The binder covered a surface of a Streptomyces dienelactone hydrolase domain-containing protein that was part helix and part loop. A helical stretch lay against the binder's strands, while neighbouring loops met its second helix and the turn between its last two strands.

Target sequence: MASHPLDGNGHDTAVVVAHEIYGVNEHINGVAEMLSPYRCDVFTPSFLPPGVVYAREDEPRAYREFTRAPGVAGMGNALAQYTDGLRERYRRVLCIGFSVGATSTWLASETGAVDGAVCFYGSRIRDYLDIQPTAPCLVIFAEQEPSFSVPAVAERLAGRKGVVTEVHPCRHGFCDPGSPHYSAGHSRKAWTSATQFLGLPR

Starting binder, a 79-residue minibinder: MSELEKKKEELKEALKEYLKEHPDAKFNLDDLEFFIDEEKGFVFLLIRNQGMVPVYSVEELEEVLKRLNKILEDEDDSQ

Co-folded model of the target and the binder:
């Protein structure tokens, strides 16, 4: 499906969904469908090579290829350019990202290109704690991360102007129905927080 | 063998030693995979269905493994 929404509605708010290492897969398409009742135009650009989408079974390959190109920093830059382009047509441009897309969203949030951001379990945000978002940013963590202390990082971020953190007692990927770590209850709670935080109109 | 390949082999050996010393560990070799990023000059550890993390030392690897095991033990105990 094309990354440009099928619209005839003329909404003044755009929502850009930043994908994981897999590209624009069933999870990302499902997010776009979930957002369709809101009065916003939803975009799901791919930052992987044209036509590339990985299955979950290909996780190691997906990680290797993503790390090689675009990488988190490269995706953050591309996402910032994409969202900046949308500002020509939309009064509000919002970004919602997952995993590597969440870290890329965090990086894009300092550029002035987004008016609000939600970052779902972007574990590599810990490597970019010197970023100061220029717009409201909600960072949702999965607490059960073996690579770092989530409470410590969340505490660091919660003192940051315009940044709100939320920690769920879940593993990475808990909002993805295709993940073995999916939690319907916590996914619903996290999404309630996200949509309220962004002020998505119904 | 490059310095990164030597580092990767050092970390793989440390993982094997960890599993020998912790036969009750709730994960095995199939859950973990090491990759090299030659351009950026470090080794990544992929934890299946969880994510990847750069690992710079055996000490750091062991901390990650302990946290992973604790997470998995707590899931079993809460079942």
């Amino acid at each position: 499906m094309a990354s440009h929404p099928l619209d005839g509605n003329g909404h003044d708010t755009a929502v850009v969904v930043a994908h994981e290492i897999y590209g624009v897969n069933e999870h990302i398409n499902g997010v776009a469908e979930m957002l369709s009742p809101y009065r916003c135009d939803v975009f799901t650009p791919s930052f992987l090579p044209p036509g590339v989408v990985y299955a979950r079974e290909d996780e190691p390959r997906a990680y290797r290829e993503f790390t090689r190109a675009p990488g988190v920093a490269g995706m953050g830059n591309a996402l910032a350019q994409y969202t900046d382009g949308l500002r020509e047509r939309y009064r509000r441009v919002l970004c919602i990202g997952f995993s590597v897309g969440a870290t890329s969203t965090w990086l894009a949030s300092e550029t002035g290109a987004v008016d609000g951001a939600v970052c779902f379990y972007g574990s590599r945000i810990r490597d970019y704690l010197d970023i100061q978002p220029t717009a409201p940013c909600l960072v949702i963590f999965a607490e059960q991360e073996p690579s770092f202390s989530v409470p410590a990082v969340a505490e660091r971020l919660a003192g940051r102007k315009g940044v709100v953190t939320e920690v769920h007692p879940c593993r990475h990927g808990f909002c993805d129905p295709g993940s073995p770590h999916y939690s319907a209850g916590h996914s619903r709670k996290a999404w309630t927080s996200a949509t309220q935080f962004l002020g998505l109109p119904r | 063998m490059s310095e990164l390949e030597k580092k990767k082999e050092e970390l793989k050996e440390a993982l094997k030693e960890y599993l020998k010393e912790h036969p009750d560990a709730k994960f095995n070799l199939d859950d973990l995979e090491f990759f090299i990023d030659e351009e950026k000059g470090f080794v990544f550890l992929l934890i299946r269905n969880q994510g990847m993390v750069p690992v710079y030392s055996v000490e750091e690897l062991e901390e990650v493994l302990k946290r992973l095991n604790k997470i998995l033990e707590d899931e079993d105990d809460s079942q």

The target's helical stretch presented Glu59, Pro60, Tyr63, Arg64 and Thr67, and its loops supplied Gln144 to Phe148, Arg171, His172, Pro180 and His181. Each trial was built on the best design so far, called the template. Every structure here, and every gain, loss or tie in binding, was a computed estimate rather than a measurement.

## Trial 1: R67F

The R67F variant's predicted grip on the target was far looser than before. In the binder's second helix, Arg67 had hydrogen-bonded to the backbone of target Pro146 and rested against Pro146 and Phe148. Phenylalanine offered bulk without polarity, which may have suited this spot poorly, but the variant could not be placed reliably enough to tell. The starting design remained the template.

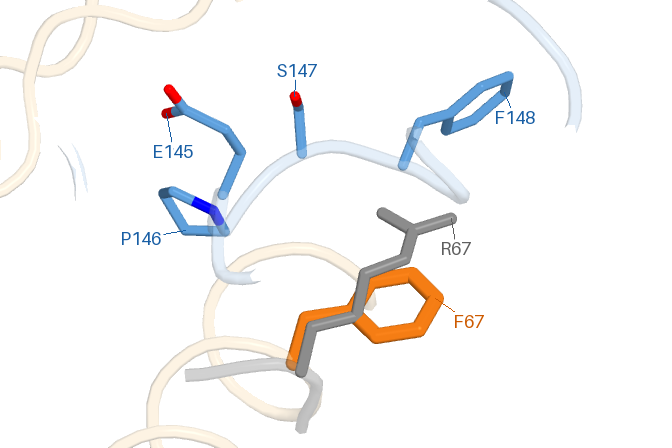
R67F beside target Glu145, Pro146, Ser147 and Phe148, with the old side chain gray, the new one orange and the target's residues blue. The close-ups each come from a single predicted structure, whose polar contacts are dashed; the text goes by what most predictions agree on, which may be fewer bonds.

## Trial 2: L46Q

L46Q was predicted to leave the binder much less able to bind the target. Leu46, on the binder's second strand, had nestled against target Glu59, Pro60 and Tyr63. No dependable bound arrangement emerged with glutamine, whose polar amide was probably a poor partner for the proline and tyrosine rings. Leucine stayed.

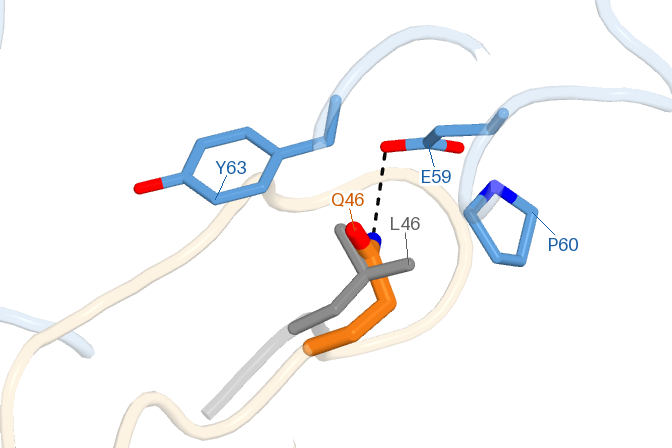
L46Q with target Glu59, Pro60 and Tyr63.

## Trial 3: L46I

With L46I, computed binding was diminished. Isoleucine kept leucine's contacts with target Pro60 and Tyr63 but no longer reached Glu59. Binder Phe35 and Arg48 also lost touch with Pro60, and Phe35 met target Thr67 instead. Since isoleucine is equally hydrophobic but branches nearer the backbone, shape appeared to matter here as well. The edit was dropped.

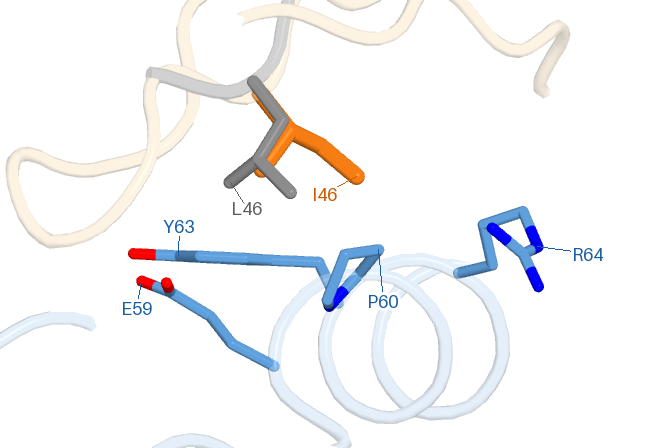
L46I with target Glu59, Pro60, Tyr63 and Arg64.

## Trial 4: D37Q and R67V

Had D37Q and R67V been adopted, the target was expected to be held far more weakly. Asp37, on the binder's first strand, had only grazed target Thr67, whereas Arg67 had engaged Pro146 and Phe148. The variant's position on the target was uncertain. A second nonpolar replacement for Arg67 echoed trial 1, although D37Q could have contributed. Neither edit was kept.

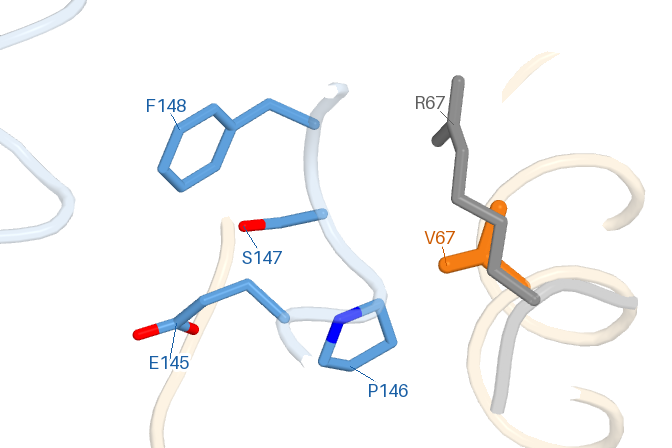
R67V, laid onto the earlier design's pose, with target Glu145, Pro146, Ser147 and Phe148.

## Trial 5: Q50F

The Q50F variant was a stronger predicted binder than the template. Gln50, on the binder's third strand, had hydrogen-bonded to target Glu145, Arg171 and the backbone of Gln144, and had also contacted Pro146 and His172. Phenylalanine gave up the hydrogen bonds and lay against Pro146, Arg171 and His181. Target Arg171 also gained a hydrogen bond from the backbone of binder Ile71 and packing from Glu75.

Hydrogen bonds at an interface must repay the cost of displacing water, so a flat ring among proline, arginine and histidine side chains may have been the better bargain. Q50F entered the template.

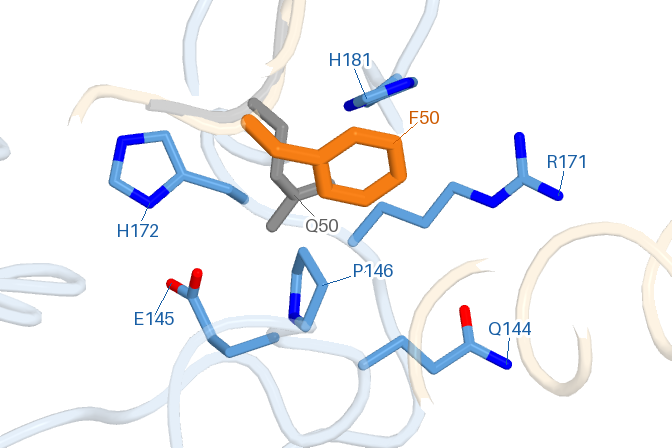
Q50F among target Gln144, Glu145, Pro146, Arg171, His172 and His181.

## Trial 6: R67E

The R67E variant's modelled grip was about as tight as before. In the new template, Arg67 had hydrogen-bonded to the backbones of target Pro146 and Ser147 and touched Pro146 and Phe148. Glutamate kept only the packing on Pro146, so the hydrogen bonds and positive charge seemed dispensable. Perhaps this position simply preferred a long polar side chain to phenylalanine or valine, though those had been tried before Phe50 was present. With nothing gained, arginine stayed.

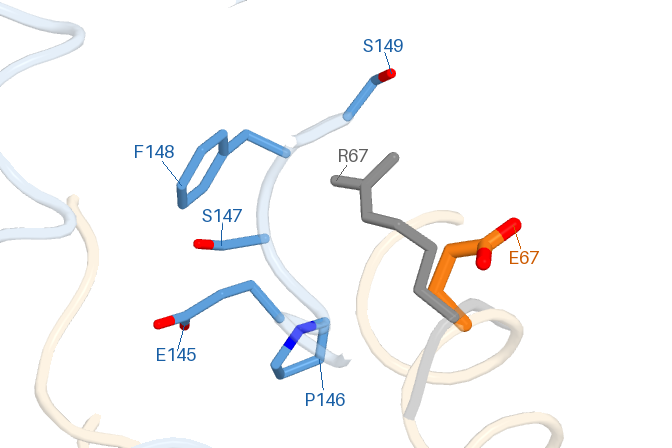
R67E with target Glu145, Pro146, Ser147, Phe148 and Ser149.

## Trial 7: L46K and F50E

Together, L46K and F50E were predicted to leave the binder far less able to bind. Leu46 had covered target Glu59, Pro60 and Tyr63, and Phe50 had covered Pro146, Arg171 and His181. Although each new charge had an opposite charge nearby, no trustworthy complex resulted. Losing nonpolar packing at both sites was a plausible cause, but the effects could not be separated. The template was unchanged.

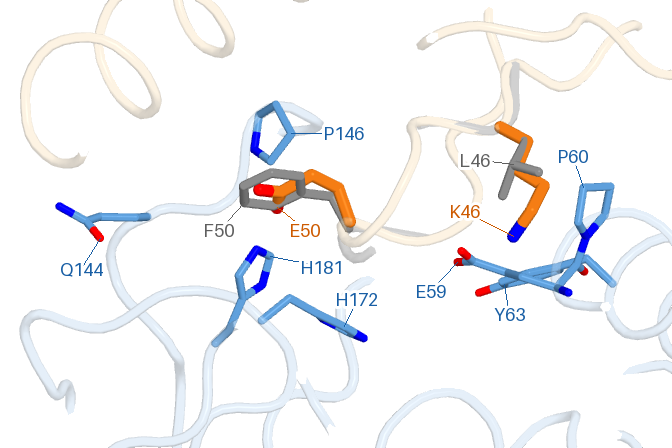
F50E and L46K, laid onto the earlier design's pose, with target Glu59, Pro60, Tyr63, Pro146, His172 and His181.

## Trial 8: F44D and L68E

In the F44D and L68E variant, predicted binding was greatly diminished. Phe44, on the binder's second strand, had leaned on target Thr67, and aspartate found no lasting partner. In the second helix, Leu68 had packed against target Pro146, whereas glutamate formed a salt bridge with Arg171.

Binder Phe50 shifted from target Arg171 and His181 toward Glu145 and His172, and Ile71 lost its backbone hydrogen bond to Arg171. The new salt bridge may have disturbed this cluster, and a new hydrogen bond from binder Lys40 to target Tyr128 did not compensate. Either edit could have been responsible, and both were discarded.

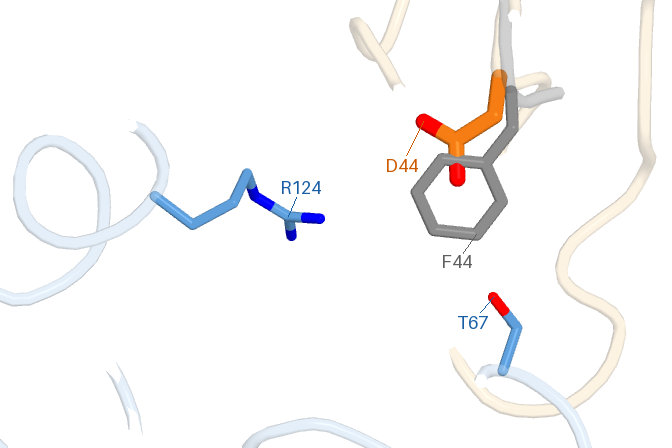
F44D with target Thr67 and Arg124.

## Trial 9: L46D

With L46D in place, the target was expected to be held much more weakly. The modelling gave no reliable placement. Aspartate would have removed leucine's packing on target Pro60 and Tyr63 while bringing a negative charge near Glu59, in keeping with an apparent need for a well-fitted hydrophobic residue here. Leu46 was retained.

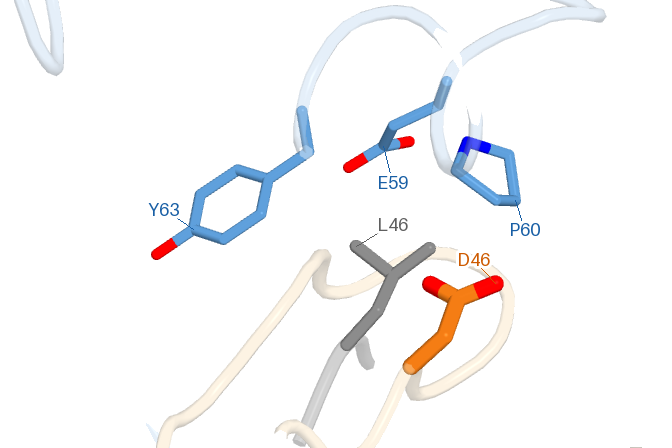
L46D with target Glu59, Pro60 and Tyr63.

## Trial 10: F35T and I71D

The F35T and I71D variant was a far weaker predicted binder than the template. Phe35, on the binder's first strand, had rested on target Pro60 and Arg64. Ile71, in the second helix, had packed against target Gln144, Glu145, Pro146 and Arg171. Small polar replacements probably stripped packing from both patches, but the bound geometry was too uncertain to apportion the loss. Neither was carried forward.

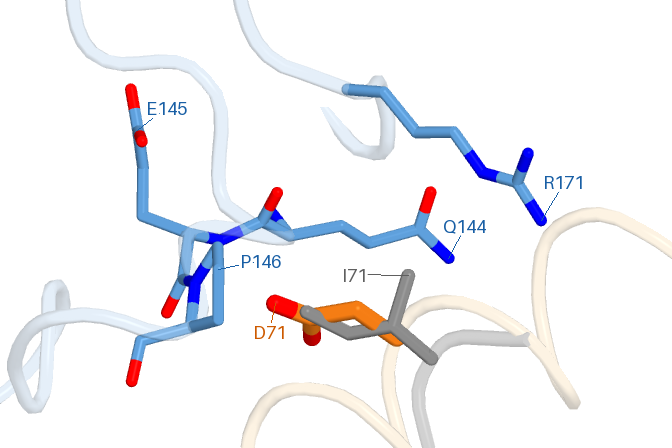
I71D, laid onto the earlier design's pose, with target Gln144, Glu145, Pro146 and Arg171.

## Trial 11: F35V

The F35V variant's computed grip was looser than before. Valine still touched target Arg64 but lost phenylalanine's contact with Pro60, while binder Phe44 gained one with target Arg124. Valine, like threonine in the previous trial, may have been too small to cover this part of the helix. Phe35 stayed.

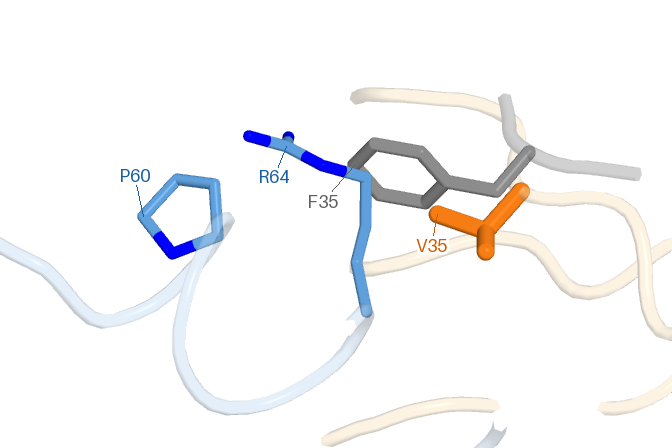
F35V with target Pro60 and Arg64.

## Trial 12: N28S and F44T

N28S and F44T were predicted to leave the binder better able to bind. Position 28, in a binder loop, had no persistent contact with the target before or after, and threonine gave up Phe44's contact with target Thr67. The contacts therefore did not explain the gain. Threonine does favor strands, so an effect on the binder's own fold was conceivable. The result also suggested that losing the Phe44 ring was not enough to explain trial 8. Both edits joined the template.

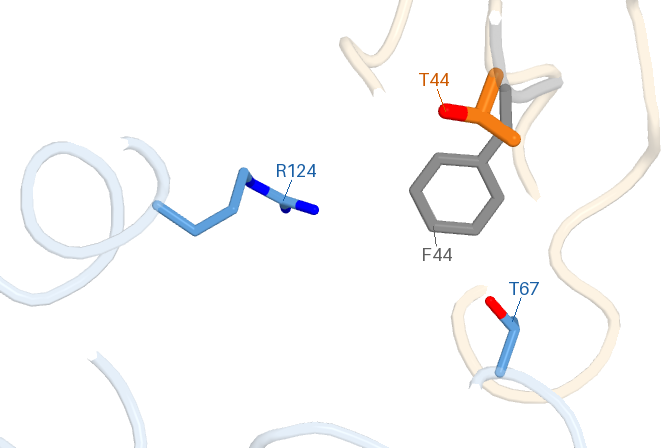
F44T with target Thr67 and Arg124.

## Trial 13: E13K and F42E

With E13K and F42E, modelled binding was enhanced. Position 13, in the binder's first helix, made no steady contact with the target in either form. Phe42, on the second strand, had made none either, but glutamate just brushed target Arg124. Exchanging an idle ring for a negative charge near an arginine may have helped, though the contact was faint and neither edit was tried alone. Both were kept.

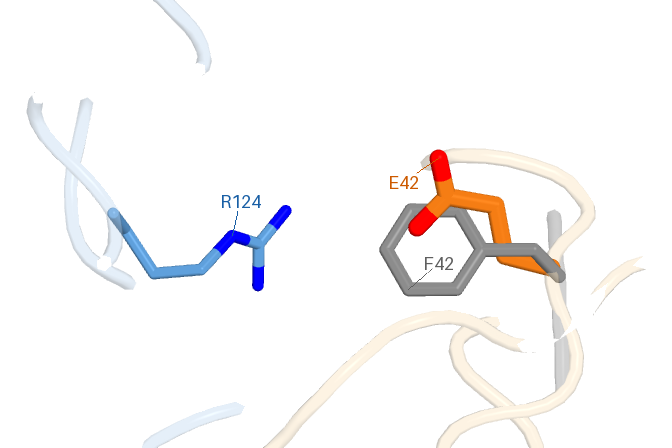
F42E with target Arg124.

## Trial 14: R48N and L72M

Had R48N and L72M been adopted, the target was expected to be held more weakly. Arg48, in the binder's turn, had formed a salt bridge with target Glu59 and packed against Glu59 and Pro60. The shorter, neutral asparagine scarcely reached Glu59. Binder position 72 only skimmed target Arg171 as either leucine or methionine, making the lost arginine the likelier cause. The pair was dropped.

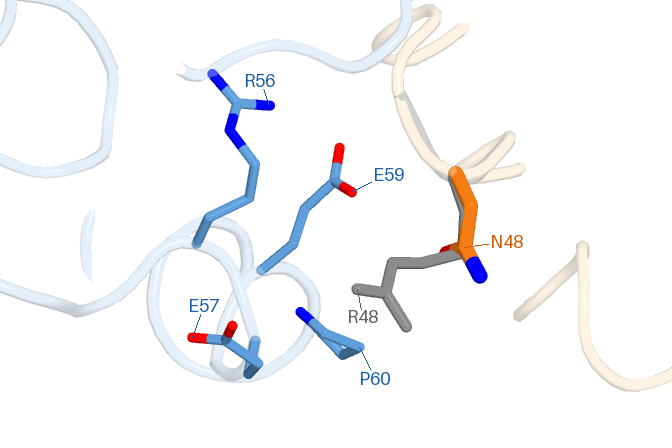
R48N with target Arg56, Glu57, Glu59 and Pro60.

## Trial 15: D37S and R48Y

The D37S and R48Y variant was a weaker predicted binder than the template. Tyrosine preserved Arg48's packing on target Pro60 but lost the salt bridge with Glu59. Binder Asp37 by now rested on target Thr67, which serine hardly touched. Both replacements of Arg48 had thus removed the salt bridge and fared worse, suggesting that it mattered, although each came with another edit. The template stood.

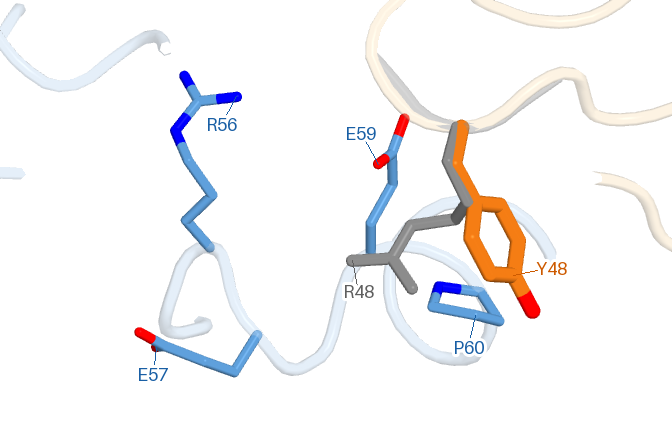
R48Y with target Arg56, Glu57, Glu59 and Pro60.

## Trial 16: K40T

The K40T variant's predicted grip was tighter than before. Lys40, in the loop between the binder's first two strands, had hydrogen-bonded to target Tyr128 but sat close to the like charge of Arg124. Threonine had no steady partner, so relief of that repulsion was a likely benefit. Nearby, binder Glu38 gained a backbone hydrogen bond to target Thr67 and contact with Arg68, while Phe35 traded Pro60 for Thr67. The edit was kept.

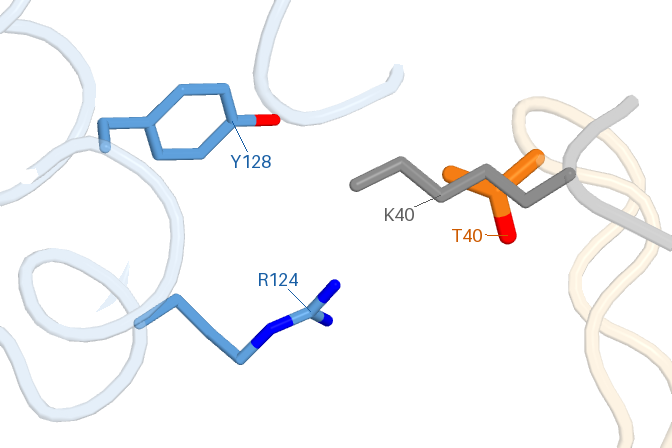
K40T with target Arg124 and Tyr128.

## What the predictions favored

The best design overall came from trial 16 and carried E13K, N28S, K40T, F42E, F44T and Q50F. Its predicted binding was far better than the start's, and its interface was modelled with confidence.

Final sequence: MSELEKKKEELKKALKEYLKEHPDAKFSLDDLEFFIDEETGEVTLLIRNFGMVPVYSVEELEEVLKRLNKILEDEDDSQ

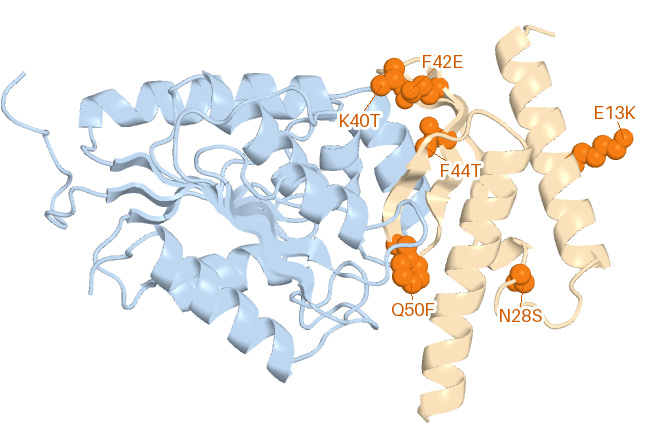
The whole final complex, with the target pale blue, the binder pale orange and the side chains that differ from the start as orange spheres.

Against the target's helix, the predictions favored leucine at binder position 46, a large ring at 35 and, less certainly, an arginine at 48 to pair with Glu59. Against the target's loops they favored phenylalanine at 50, with Leu68 and Ile71 completing the nonpolar cover of Pro146, although those two were changed only in paired edits. Binder position 67 accepted arginine or glutamate, and position 44 did not need a ring.

Around this core, the models favored acidic side chains facing the target's arginines. In the final complex, binder Glu33, Glu38, Glu42 and Glu75 formed salt bridges with target Arg64, Arg68, Arg124 and Arg171, respectively, though none was tested in isolation. The predictions argued against a positive charge beside target Arg124, nonpolar replacements at binder position 67, and trading fitted hydrophobic contacts for smaller, polar or charged side chains, even where a salt bridge seemed within reach.